# Tuning a minibinder against a Paraburkholderia response regulator

The starting design was a 91-residue minibinder that laid two helices and an N-terminal loop against a response regulator from Paraburkholderia.

Target sequence, possibly one domain of the protein: MREKSVRTKTVCVIDDELAIRQSTMAMARSLGYHAYAFACAEDFLTSGVPERIDCLVCDIQMSGMSGTALLSHMRTLGEVVPFIFVSGHVTAHDHLVISRYDAPLLEKPIEPDELAALLVTILGTP

Starting binder: PNYGESPITPRDFRKSLRTLLALIERLEELEREGKSADDPEVEKLFRQISFYDKGLIDIREETGIADEELSRRLDELTRRYEELQRRYGRQ

The binder's loop ran beside the target strand carrying Y36, A37 and F38. Helix 1 crossed target residues D16 to A19, while helix 2 set its aromatic F51 and Y52 between the target helix around S23 and the stretch from P109 to P112.

All structures and outcomes here were computed, so the verdicts reflect predictions and not measured affinities. Each design was made from the best one so far, called the incumbent. Mutations always refer to the binder.

## 1. Y52N

Y52, on helix 2, lay against target A19, I20 and P109 and hydrogen-bonded to the backbone of I110. With asparagine there, the modelled interaction got weaker. The variant could not be placed reliably, but asparagine is probably too short and polar to replace a ring spanning that nonpolar patch.

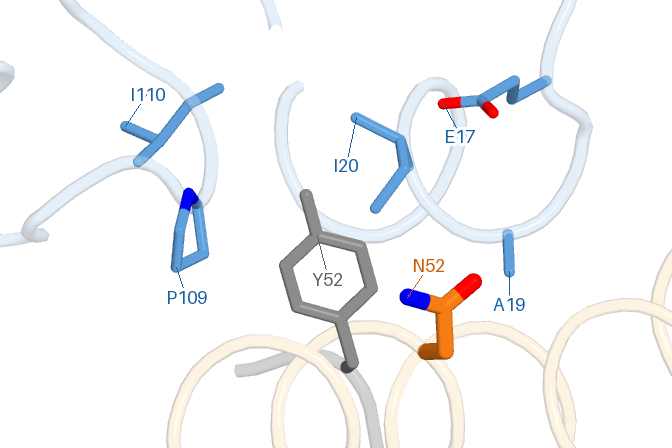
Y52N beside target A19, I20, P109 and I110, with the old side chain gray, the new one orange and target residues blue. In every panel, a dashed line is a polar contact in that particular model; the description keeps to bonds found in a majority of the models.

## 2. Q48F

Q48, on helix 2, touched target P109 and hydrogen-bonded to its backbone. Phenylalanine came out about level in the prediction, and the incumbent stayed. The ring lost that bond but met target K108 and P109, while contacts elsewhere came and went. The gains and losses may have cancelled.

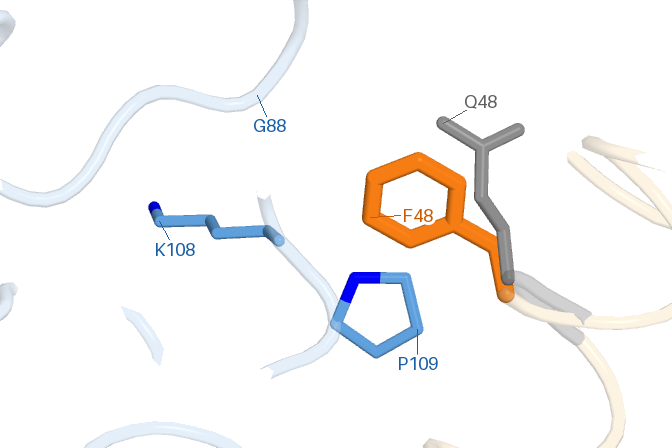
Q48F near target K108 and P109, with the old binder laid onto the new pose.

## 3. S6R + T19H

In the loop, S6 sat against target F38 and A39, hydrogen-bonding to the A39 backbone and to D43. T19, on helix 1, hydrogen-bonded to target E17. The pair was strongly disfavored by the calculation, and no dependable arrangement emerged. Larger side chains may not fit these close polar contacts, though either mutation could be responsible.

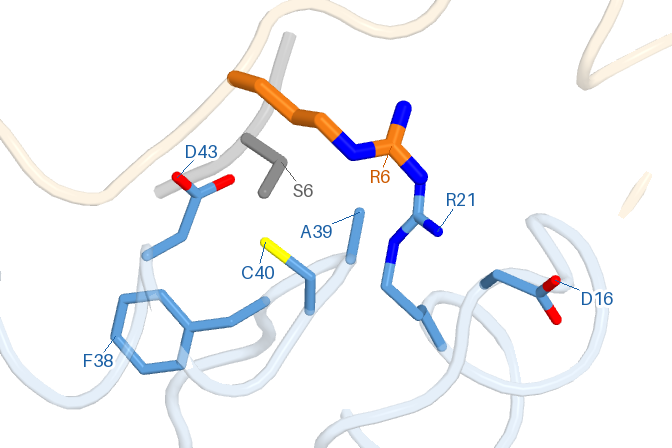
S6R laid onto the earlier pose, near target F38, A39 and D43.

## 4. Q48V + L56F

Both mutations fell on helix 2, where Q48 bonded to the backbone of target P109 and L56 only grazed target A19. This design was expected to be a weaker binder, and its position on the target was uncertain. Q48F had given up the same bond without a net cost, so valine's branched shape or crowding by F56 may matter more.

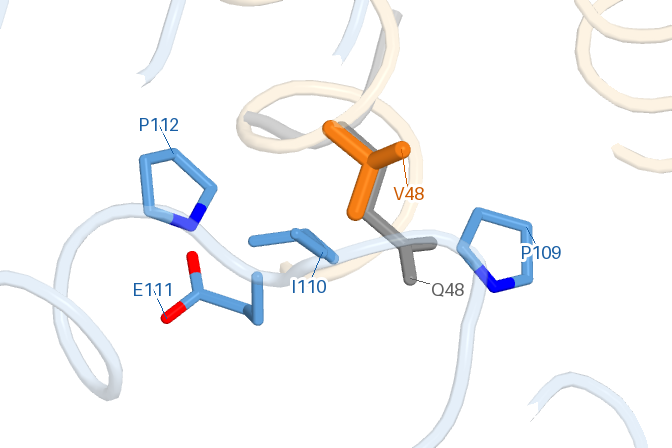
Q48V laid onto the earlier pose, near target P109 to P112.

## 5. G4M + S6R + F51W

G4 brushed target F38, D43 and S47, and S6 bonded to target A39 and D43. F51 nestled among target S23, M27, I110 and P112. The triple mutant came out far behind in the prediction, without a trustworthy pose. All three mutations added bulk, making crowding plausible. S6R had now appeared in two large losses, but never alone.

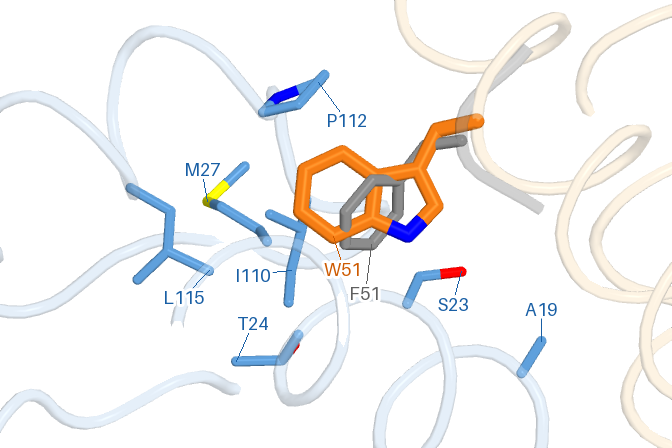
F51W with target S23, M27, I110 and P112.

## 6. R47A

R47, on helix 2, formed salt bridges with target E111 and D113 and leaned on P112. With alanine, the modelled interaction was essentially unchanged, and the mutation was not kept. A47 still touched target P112, and binder L56 gained contact with target A19. The salt bridges apparently added little, as often happens where water competes for charged groups.

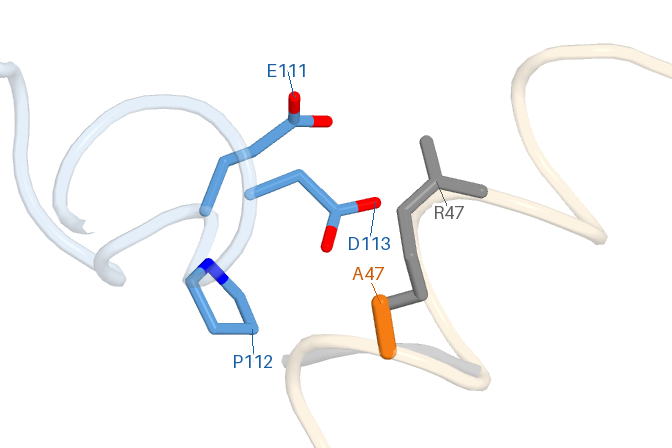
R47A beside target E111, P112 and D113.

## 7. L23I

L23, on helix 1, rested against target P109. Its isomer isoleucine was strongly favored by the calculation, and this design became the incumbent.

I23 still met P109. Elsewhere, binder L56 settled against target A19, and binder E5 left target Y36 and F38. Branching nearer the backbone may have seated the helices better, but the contacts do not explain so large a gain.

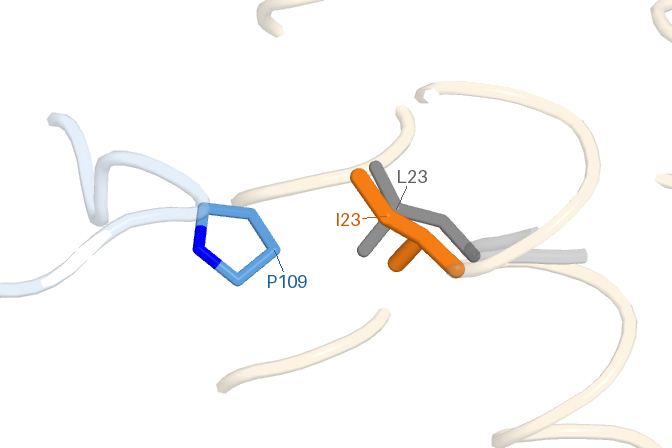
L23I beside target P109.

## 8. D12S + S16T + I59T

On helix 1, D12 touched target L18, and S16 hydrogen-bonded to the backbone of L18 and A19. I59, on helix 2, contacted target L18 and Q22. The calculation had no clear preference, so the incumbent stood.

S12 bonded to the backbone of target D16, T16 switched to target E17, and T59 kept only L18. New polar contacts may have offset the losses, which included binder F13's contact with L18.

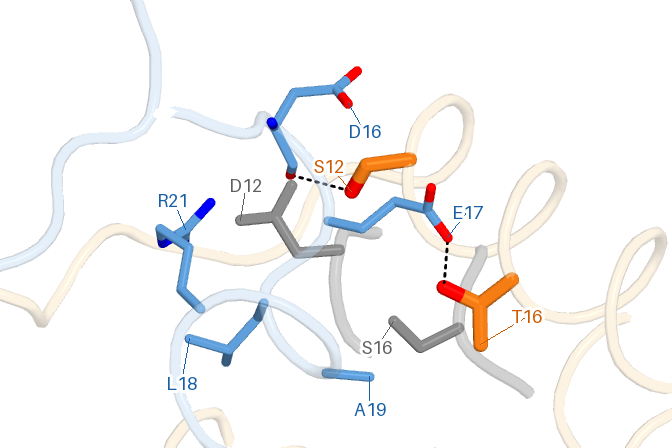
S16T and D12S with target D16, E17, L18 and A19.

## 9. P1S + G4D + D12A

P1 had no lasting contact with the target, G4 skimmed target F38 and S47, and D12 lay against target L18. The combination came out ahead in the prediction, and all three mutations were carried forward.

S1 remained free, D4 lightly touched target A37 and F38, and A12 kept the L18 contact. Alanine suits both a helix and a leucine neighbour, and it removes a negative charge near target D16. That is a plausible reason, but no variant isolated it.

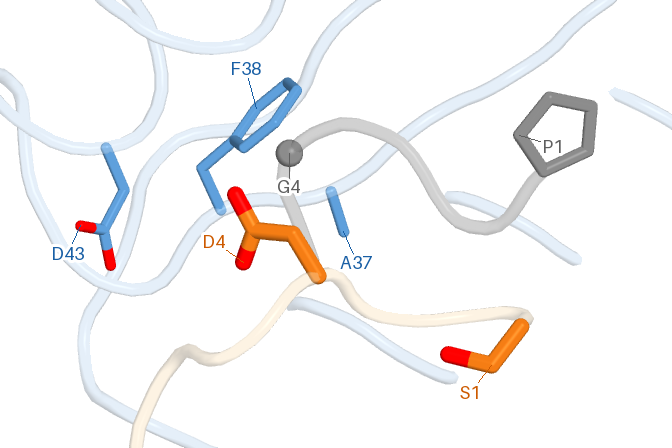
G4D and P1S with target A37, F38 and D43, the old binder laid onto the new pose.

## 10. F51N + K54S

F51 filled the space among target S23, T24, M27, I110 and P112, while K54 hardly reached S23. The modelled interaction got much weaker, and the binder had no reliable placement. Trading a large nonpolar ring for a small amide was the likelier cause, since it would leave that mostly hydrophobic site unfilled.

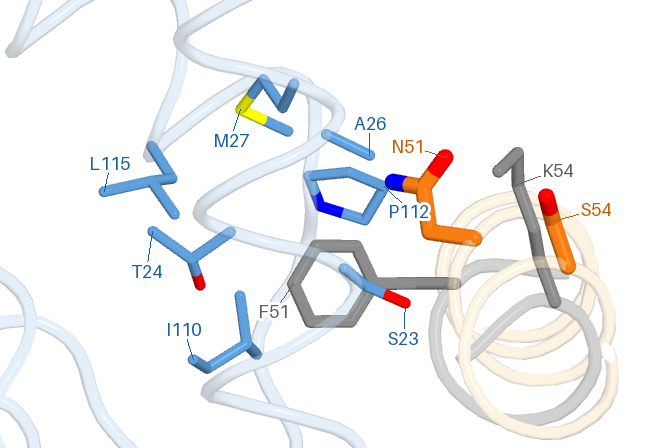
F51N and K54S laid onto the earlier pose, near target S23, M27, I110 and P112.

## 11. A12E + E25D + E62Q

A12 touched target L18, E25 on helix 1 had no regular partner, and E62 on helix 2 hydrogen-bonded to target Q22. This design was disfavored by the calculation.

E12 gained a salt bridge with target R21, but Q62 only grazed Q22. The lost bond, the return of an acid at position 12, or aspartate's poor fit in helices could each have outweighed the new bridge.

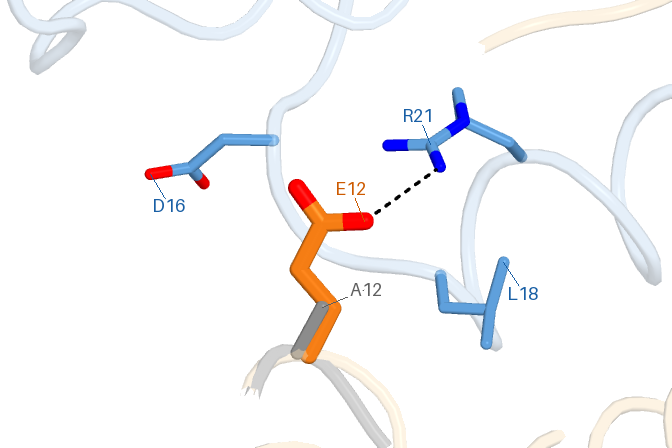
A12E with target D16, L18 and R21.

## 12. T19V + G55P + I59L

T19 hydrogen-bonded to target E17, the backbone of G55 bonded to target S23, and I59 touched target L18 and Q22. The result was expected to be a weaker binder.

Both hydrogen bonds disappeared. V19 met target P109, P55 pressed against A19 and Q22, and L59 retained L18. Binder D58 and E62 also lost hold of Q22. Proline lacks a backbone NH and may have distorted helix 2, though it was not tested alone.

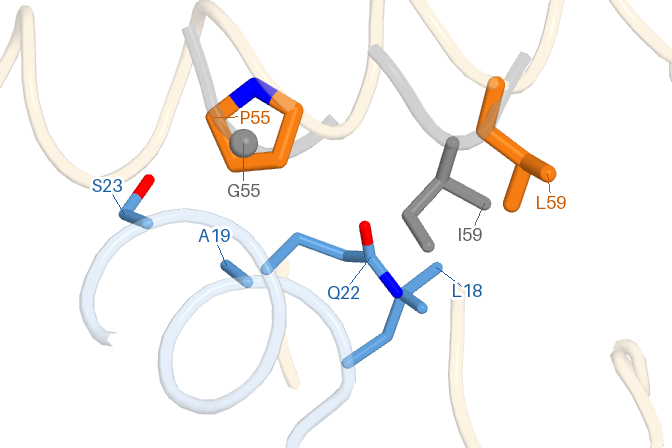
G55P and I59L with target L18, A19, Q22 and S23.

## 13. S6M + K15H + R47Y

S6 bonded to the backbone of target A39, K15 formed a salt bridge with target D16, and R47 paired with target E111 and D113. The variant fell far behind in the prediction and could not be positioned with confidence. Methionine cannot replace serine's hydroxyl, and the other two mutations largely remove positive charge facing acidic residues. Their separate costs remain unknown.

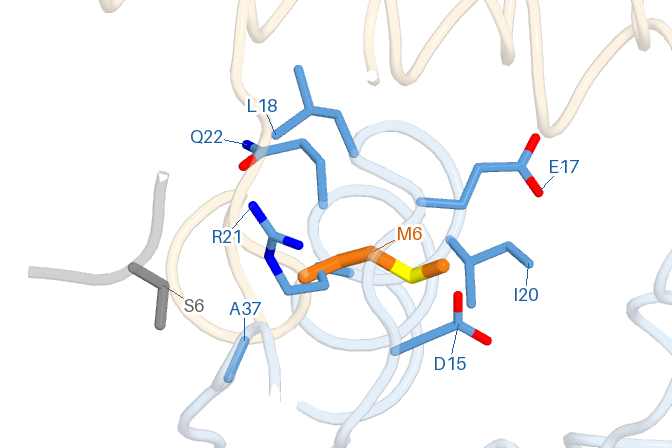
S6M laid onto the earlier pose, with target L18, R21 and A37.

## 14. I23H

I23 sat against target P109. With histidine in its place, the modelled interaction got much weaker. H23 made no lasting contact and the binder shifted, with F13, K15 and T19 losing their links to target L18, D16 and E17, respectively. Since leucine and isoleucine both reached P109, an aliphatic side chain here probably helps keep helix 1 in place.

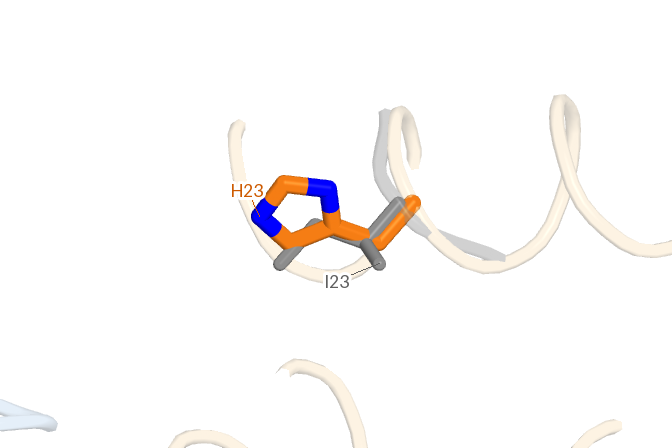
I23H with the old binder laid onto the new pose and no target residue close enough to draw.

## 15. N2D + D58N + E62L

N2 brushed target M25 and R29. On helix 2, D58 rested against target Q22 and E62 hydrogen-bonded to it. This set was strongly disfavored by the calculation.

D2 gained a salt bridge with target R29 and hydrogen bonds to H34 and the A35 backbone. However, N58 lost contact and L62 scarcely reached Q22. The richer loop contacts apparently could not make up for loosening helix 2, although the mutations were not separated.

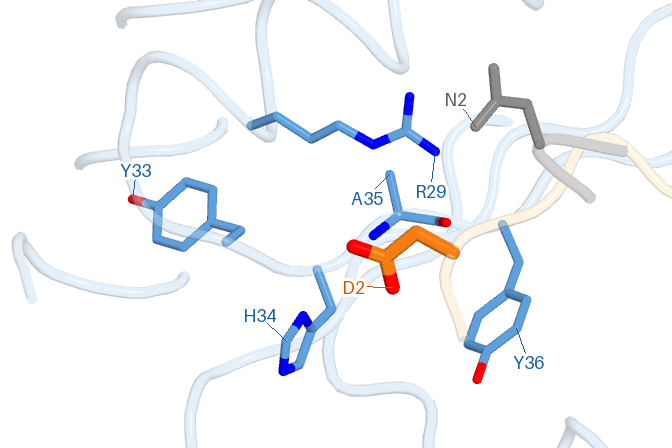
N2D near target R29, H34 and A35, with the old binder laid onto the new pose.

## 16. E5P + E29A

In the incumbent, neither E5 in the loop nor E29 on helix 1 had a consistent target partner. The double mutant was expected to be a stronger binder and became the new incumbent.

P5 lay against target F38, while A29 stayed out of contact. Binder Y3 gained contact with target Y36 and a backbone-to-backbone hydrogen bond with A37, and binder F51 reached target I20. Proline may have stiffened the loop in a shape matching the target strand, though E29A could also have contributed.

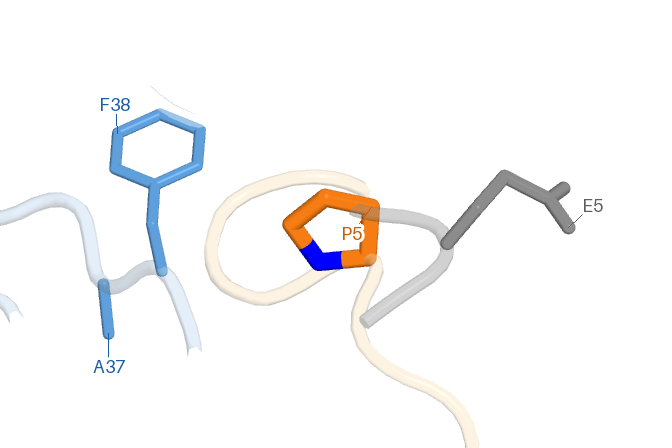
E5P beside target A37 and F38.

## 17. D4G + I8L

D4 now lay against target R21, M25 and A37, forming a salt bridge with R21. Further along the loop, I8 touched target L18. The pair came out behind in the prediction.

L8 kept its contact, but G4 only skimmed A37. Binder Y3 lost its backbone bond, and P5 left target F38. Flexible glycine may have undone the loop's organization, although an effect of I8L cannot be excluded.

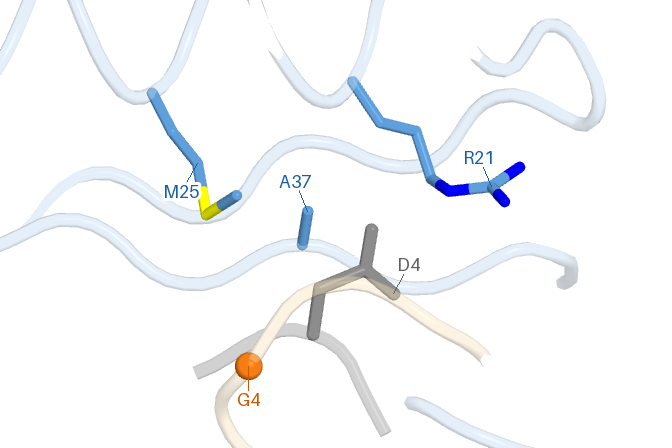
D4G with target R21, M25 and A37.

## 18. K15Y

K15, on helix 1, lay along target D16 and E17 and formed a salt bridge with D16. The modelled interaction got weaker with tyrosine. Y15 touched only E17, and binder F51 lost contact with target I20. A positive charge likely suits this acidic pair better than a neutral ring does.

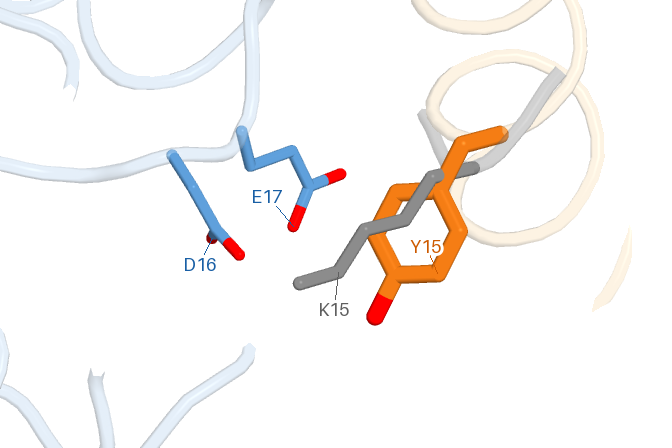
K15Y beside target D16 and E17.

## 19. K54S

K54, on helix 2, made only glancing contact with target S23. Serine came out about even in the prediction and was not adopted. S54 was just as peripheral. This suggests that F51N drove the large loss in design 10, where the two mutations appeared together.

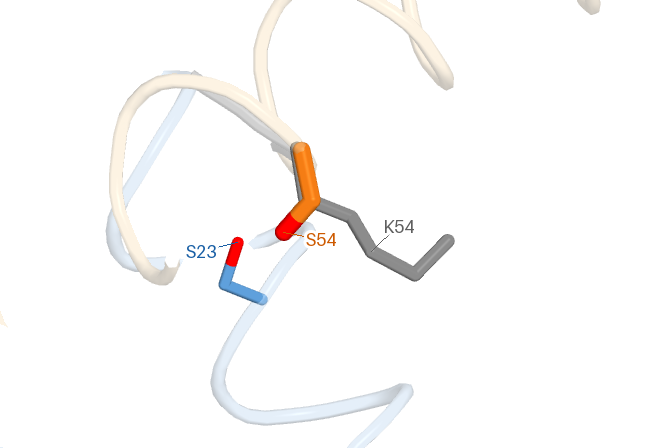
K54S beside target S23.

## The final design and what this target wants

Design 16 was the best overall, carrying P1S + G4D + E5P + D12A + L23I + E29A. It came out far ahead of the start in the prediction, with a confidently modelled interface.

Final binder: SNYDPSPITPRAFRKSLRTLLAIIERLEALEREGKSADDPEVEKLFRQISFYDKGLIDIREETGIADEELSRRLDELTRRYEELQRRYGRQ

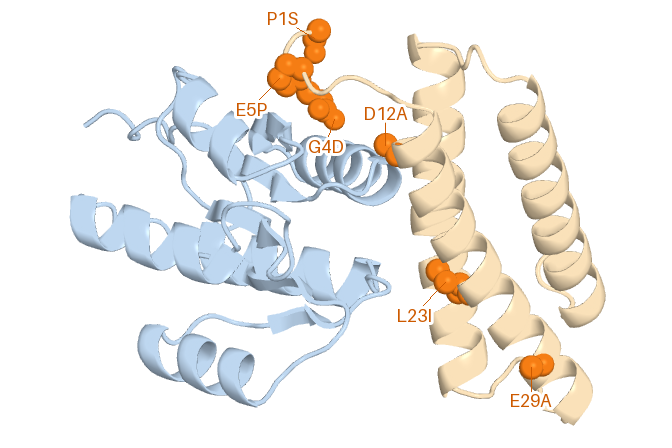
The final complex, with the target pale blue, the binder pale orange and side chains that differ from the start as orange spheres.

The predictions favor an aromatic centre on helix 2, with F51 among target I20, S23, M27, I110 and P112, and Y52 across target A19, I20 and P109. On helix 1, they favor isoleucine at 23 against target P109, well above leucine or histidine, and positively charged K15 facing target D16. Binder I8, A12, F13 and I59 give target L18 nonpolar surroundings.

With less certainty, because the mutations came in groups, they favor a loop with D4 near target R21, P5 on F38 and a small S6 at A39. The same caution applies to keeping binder G55 beside target S23, and D58 and E62 beside Q22. Binder positions 47, 48 and 54 tolerated alanine, phenylalanine and serine, respectively.

The calculations argue against small polar replacements for either central aromatic, histidine at 23 and tyrosine at 15. Designs with a bulky residue at 6, proline at 55 or a replacement for E62 also fell behind in the prediction, sometimes despite new contacts elsewhere.